Side-chain swaps in a minibinder against archaeal NusA

The target is the probable transcription termination protein NusA from Archaea, possibly just one domain of it. The site runs along its N-terminal strand and takes in the following helix and nearby loops.

Target sequence: MARVRLSMEDMALIASFDRITGASAVDVVRDDDGERIIFVVRAKQLGKAIGRGGANVKAAADAFGRTIDVVEMAETAEEFVKSALAPARVEDVKIIVHRDGNRVASVTVKTEDRGIAIGRDGRNVARARMLARRHFDLSNVVIA

Starting sequence of the 63-residue minibinder: STPEIVKSIEDTLRDKFGRPVEVEYDEERKQLIATFLDFDPNIYSRTIIRMLETMEEYNKLIN

Backbone model:
Amino acid sequence: MARVRLSMEDMALIASFDRITGASAVDVVRDDDGERIIFVVRAKQLGKAIGRGGANVKAAADAFGRTIDVVEMAETAEEFVKSALAPARVEDVKIIVHRDGNRVASVTVKTEDRGIAIGRDGRNVARARMLARRHFDLSNVVIA
Amino acid sequence: STPEIVKSIEDTLRDKFGRPVEVEYDEERKQLIATFLDFDPNIYSRTIIRMLETMEEYNKLIN
Repeated sequence: MARVRLSMEDMALIASFDRITGASAVDVVRDDDGERIIFVVRAKQLGKAIGRGGANVKAAADAFGRTIDVVEMAETAEEFVKSALAPARVEDVKIIVHRDGNRVASVTVKTEDRGIAIGRDGRNVARARMLARRHFDLSNVVIA
Repeated sequence: STPEIVKSIEDTLRDKFGRPVEVEYDEERKQLIATFLDFDPNIYSRTIIRMLETMEEYNKLIN
């Protein structure tokens, strides 16, 4: 059950992003600081969204005056969590369903990539948690 | 009235999107919000610009 909630501002950002990159964004979220805009793009369109040498995502960043993150939508929670933690190399994702109904992703990454998966000040794993809750109703994402 | 306008745009978007959509009005930001309940990216990609234009028209009726 894919639920996507978009304001008029969100839809305008998506329309502009799609026009600039040629990719189809399906969601947009702003970071708490307002300095970063996160676009979730359709499956198989990450390369188009980024463009050769990053040209497309750079054009979007210039147009919006903000840092742009791009995350690829997936059909399963496991694949989506893996996508959301890129470029960290994810070895395994387990979805654990607790008795209260909470669903938690337990993620194993390559040991040398733990820092990448967590990100500066925990920003990368925080982004993954927010998107996973939003799109797959996961209560948490934990780097094992 | 605002509730009637919100209902009208909700019905219009359902027709254009071809799938369930709910609409609400954000008083603080003076803008409409659409929630797509059974999201289909193919329909969405073809219709997003038309949906936004329609929402802008209805938002003017409220404001």

All structures and binding effects here are computed, and none has been tested experimentally.

At the outset, the binder's second strand pairs with the target's N-terminal segment. Binder L32, A34 and F36, followed by loop residue F39, make backbone hydrogen bonds to target M8, L6, V4 and A2, respectively. The binder's second helix covers target M8, M11, A12 and I14. Each variant is compared with the baseline, the best design so far.

The first variant combines F36W in the pairing strand with N42Y in the following loop, and its predicted affinity falls sharply. Originally, binder F36 rests against target L6, and binder N42 hydrogen bonds to target R42. The variant has no reliable bound arrangement, and the two swaps' effects cannot be separated.

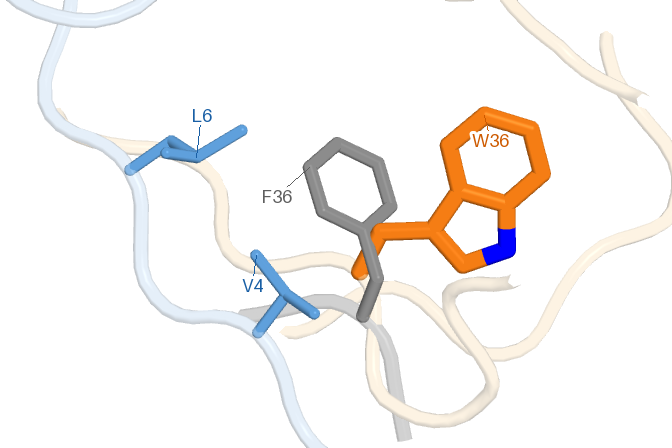
F36W overlaid on the baseline pose, with the old side chain gray, the new one orange and target V4 and L6 blue. Throughout, dashed lines are the polar contacts of just the one model drawn; the text counts only contacts that most of the models share.

Next, F36E pushes modelled binding far downward. No dependable complex emerges, but a carboxylate is plausibly a poor replacement for a ring lying against the target's nonpolar L6.

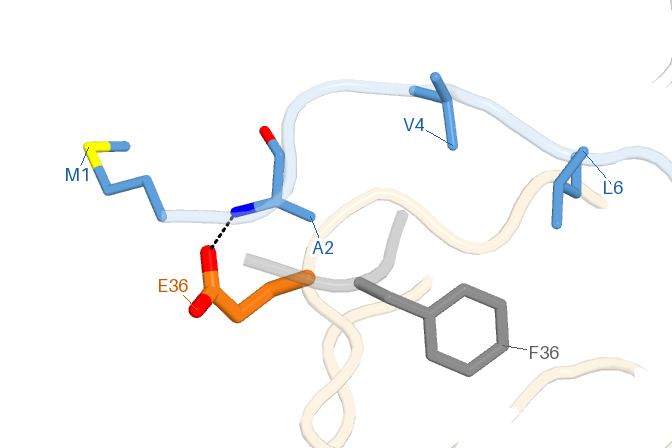
F36E with target M1, A2, V4 and L6.

With M51L and L52V in its second helix, the binder should bind less avidly than the baseline. Position 51 only grazes target M11 with either side chain. Binder L52 touches target M8, M11 and A12, whereas the shorter valine meets M11 and A15. Binder L32 also loses its packing against target M8, though binder Q31 gains a hydrogen bond to target S7. Poorer coverage of M8 may be the cost, but neither swap is tested alone.

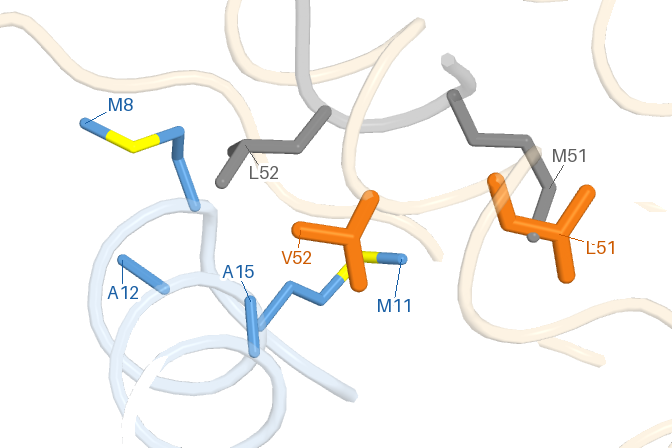
M51L and L52V with target M8, M11, A12 and A15.

When the loop swap P41E is paired with L52I, engagement with the target likely fades severely. In the baseline, binder P41 leans on target R42 and L52 sits on the target helix. The variant cannot be placed with confidence, so contacts cannot apportion the loss.

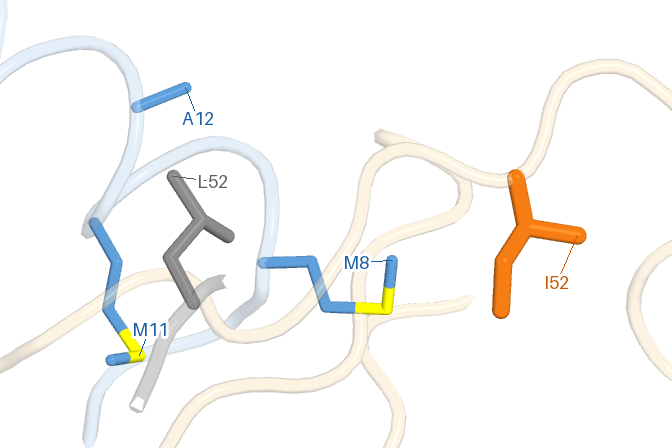
L52I overlaid on the baseline pose, with target M8, M11 and A12.

With L52I alone, predicted affinity also drops steeply. Isoleucine keeps target M11 but gives up M8 and A12, and binder I48 loses target I14. Since leucine and isoleucine are the same size, shape seems to matter here: branching next to the backbone may spread less well over this surface.

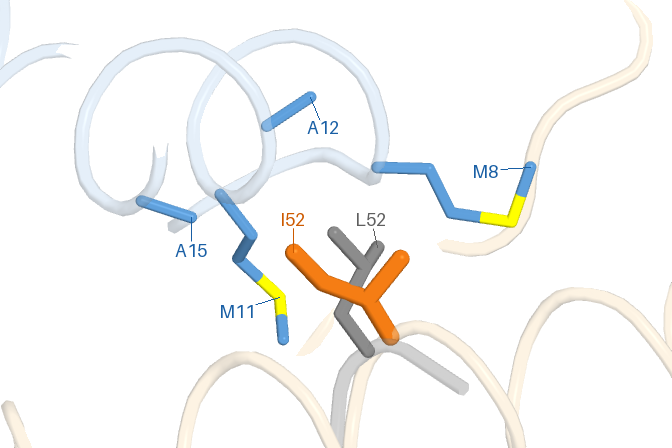
L52I with target M8, M11, A12 and A15.

Combining L32W in the pairing strand with L52I pushes computed binding downward. Tryptophan preserves leucine's backbone bond and packing with target M8, while I52 again reaches only target M11. Binder P41 and M51 pick up target V26 and M11, respectively, and binder N59 loses target M8. The setback is milder than with L52I alone, suggesting that tryptophan partly compensates.

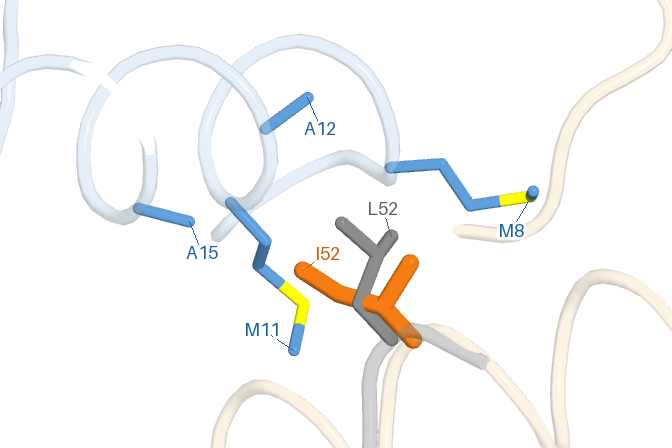
L52I in the double variant, with target M8, M11, A12 and A15.

The binder with A34Y should bind far less avidly than the baseline. Alanine sits mid-strand, its backbone bonded to target L6. Tyrosine yields no trustworthy pose, perhaps because its large, rigid ring cannot fit near target L6 and M11 without disturbing the pairing.

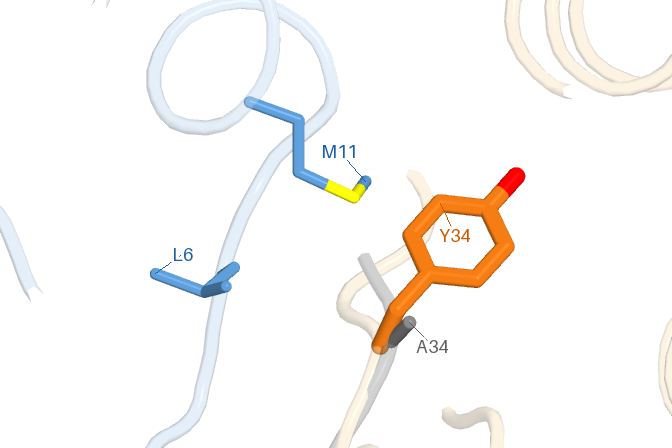
A34Y with target L6 and M11.

The F36N variant's engagement likely weakens greatly. Its binding geometry is uncertain, but as with glutamate, a polar group replaces the ring beside target L6, which suggests a need for hydrophobic character.

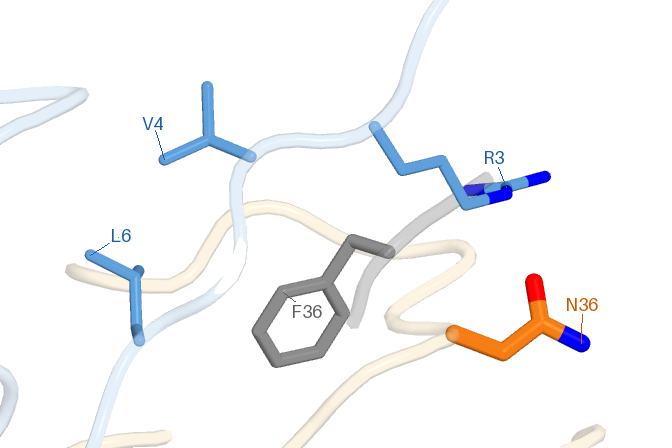
F36N with target R3, V4 and L6.

With D38S, in the loop after the strand, predicted affinity decreases sharply. The aspartate only brushes target A2 and the variant has no convincing placement, so the contacts do not explain this result.

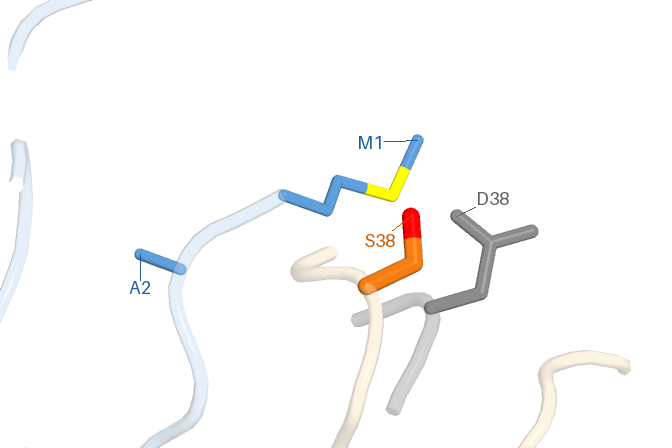
D38S with target M1 and A2.

In the second helix, I48E drives modelled binding far down. The isoleucine lies against target M11 and I14. No reliable complex is found with glutamate, presumably because burying a charge on that greasy patch is costly.

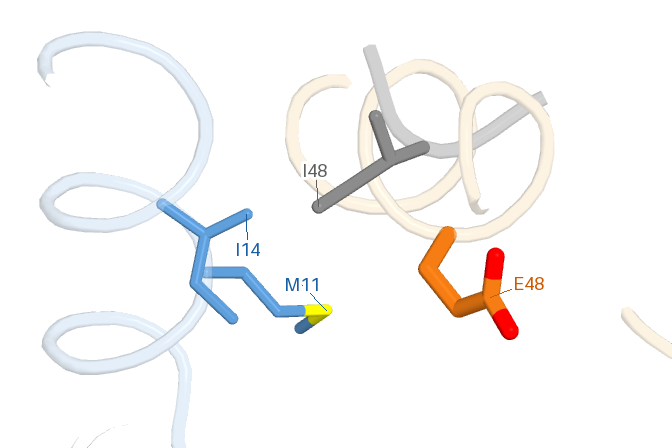
I48E with target M11 and I14.

The binder with F36L should bind more avidly than the baseline. Leucine keeps the backbone bond to target V4 but no longer packs against L6. Binder T35, F39 and P41 gain contacts with target R3, H135 and M73, respectively, while binder N42 loses its hydrogen bond to target R42 and binder Y44 leaves target L6. A smaller, still nonpolar side chain may let the strand and loop settle differently. F36L is carried forward.

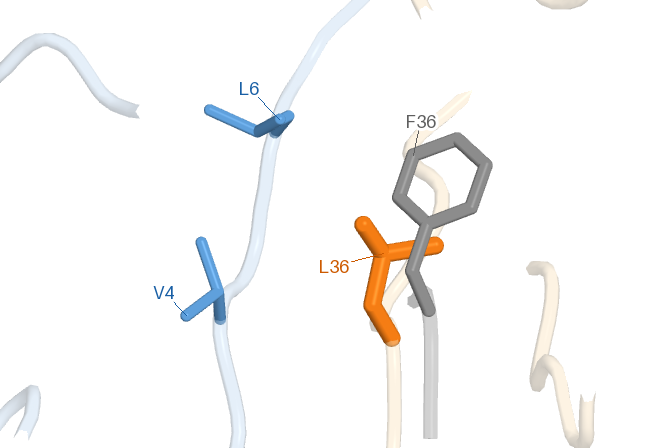
F36L with target V4 and L6.

Adding Y44H in the loop likely intensifies engagement. In the current baseline, the tyrosine both hydrogen bonds to target R42 and lies against it, and histidine keeps only the packing. The smaller ring might sit more comfortably, but the contacts alone do not account for the gain. The baseline now carries F36L and Y44H.

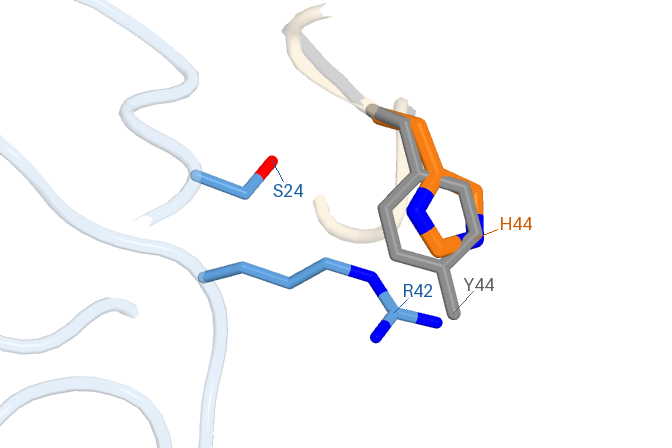
Y44H with target S24 and R42.

The next variant pairs A34L with the reversion L36F, and its predicted affinity increases. Both positions keep their backbone bonds, and L34 now reaches target M11, which alanine did not. Binder L37 and D38 lose their packing with target R3 and M1, respectively. Leucine plausibly fills a nonpolar space that could not take tyrosine, though this variant alone cannot divide the credit. Both swaps join Y44H in the baseline.

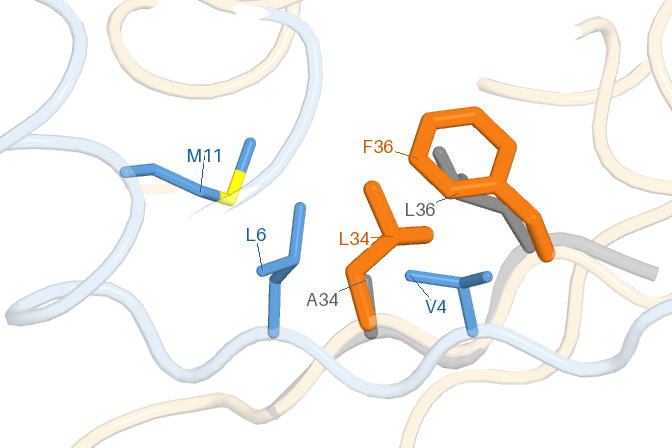
A34L and L36F with target V4, L6 and M11.

Repeating F36L on this background pushes expected binding downward. The backbone bond to target V4 persists and binder L37 regains target R3, but binder M55 comes off target M8. The same swap is thus favored in one setting and disfavored in another, possibly because positions 34 and 36 lie on the same face of the strand and share packing space. F36 stays.

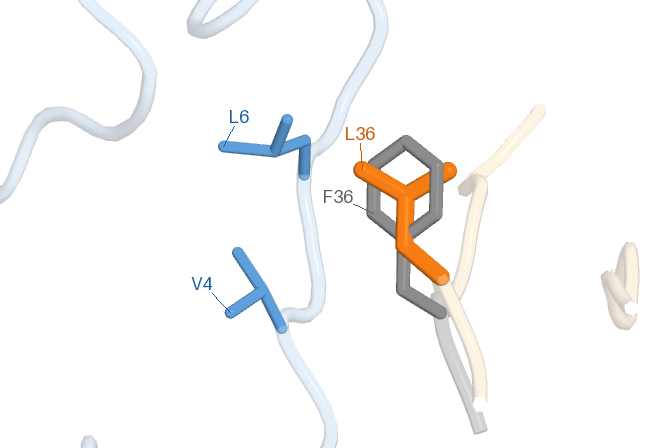
F36L on the L34 background, with target V4 and L6.

The binder with L37Q should bind about as avidly as the baseline. Either side chain at this loop position merely skims target M1, A2 and R3, which probably explains the tolerance. Binder D38 gains a contact with target M1, but the swap is not kept.

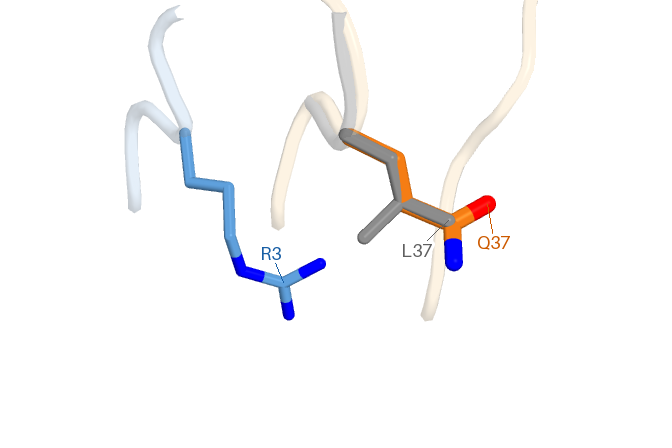
L37Q with target R3.

With L52F, engagement likely falls away steeply. Leucine nestles among target M8, M11 and A12, whereas phenylalanine gives no well-defined complex. Together with the valine and isoleucine variants, this suggests that hydrophobicity is not enough here without leucine's shape.

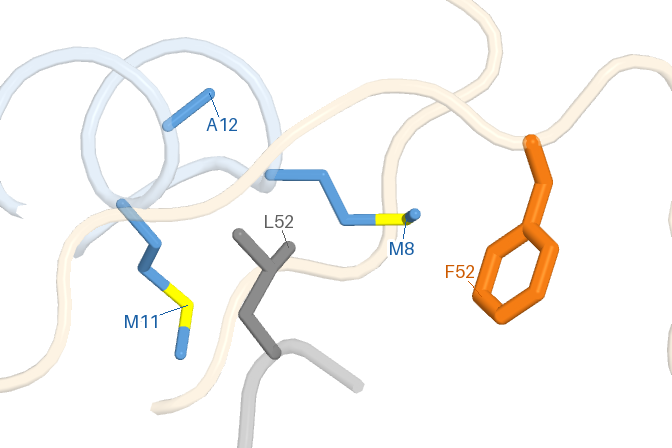
L52F overlaid on the baseline pose, with target M8, M11 and A12.

With E24D in the binder's first strand, predicted affinity is essentially maintained. Both acids form a salt bridge with target R5, so the pairing appears to tolerate a shorter side chain. Binder D38 again picks up target M1, and the baseline is unchanged.

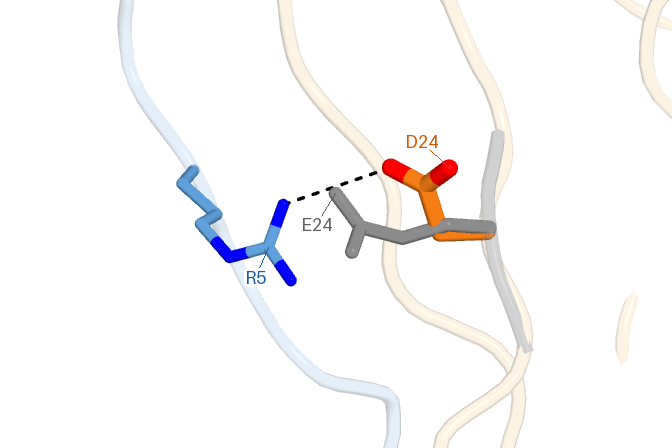
E24D with target R5.

The best design overall carries A34L and Y44H, with the original phenylalanine back at position 36. It is predicted to bind far better than the start, and its interface is modelled with confidence.

Final sequence: STPEIVKSIEDTLRDKFGRPVEVEYDEERKQLILTFLDFDPNIHSRTIIRMLETMEEYNKLIN

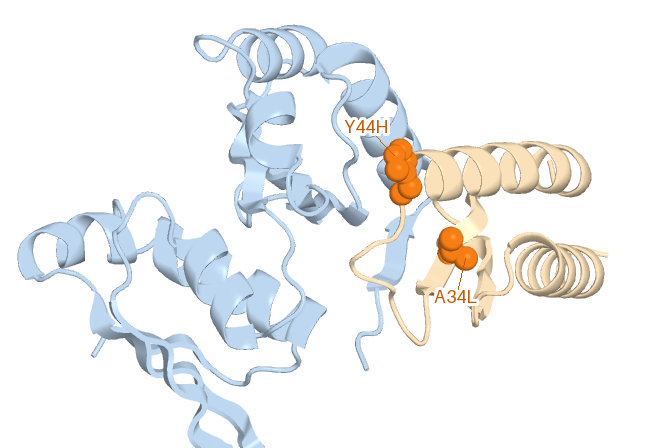
The final complex, with the target pale blue, the binder pale orange and the A34L and Y44H side chains as orange spheres.

For this target, the predictions favor a binder whose positions 32, 34, 36 and 39 pair with the backbone of the N-terminal segment. Leucine suits position 34, where it reaches target M11, and tyrosine does not. Position 36 prefers a nonpolar residue matched to its neighbors, which means phenylalanine when 34 is leucine. On the binder helix, the favored arrangement keeps I48, L52 and M55 over the hydrophobic patch around target M8, M11 and I14.

Around that core, the best model pairs binder E22 and E24 with target R3 and R5, and aspartate also serves at 24. Histidine is preferred to tyrosine at 44, against target S24 and R42. Binder S45 hydrogen bonds to target D18 and S24, and binder N42 to target R42 and E75. Position 37 tolerates glutamine, but a light contact does not guarantee freedom, as D38S shows. The predictions also argue against polar residues at 36, an acid at 48, and beta-branched or aromatic replacements for L52.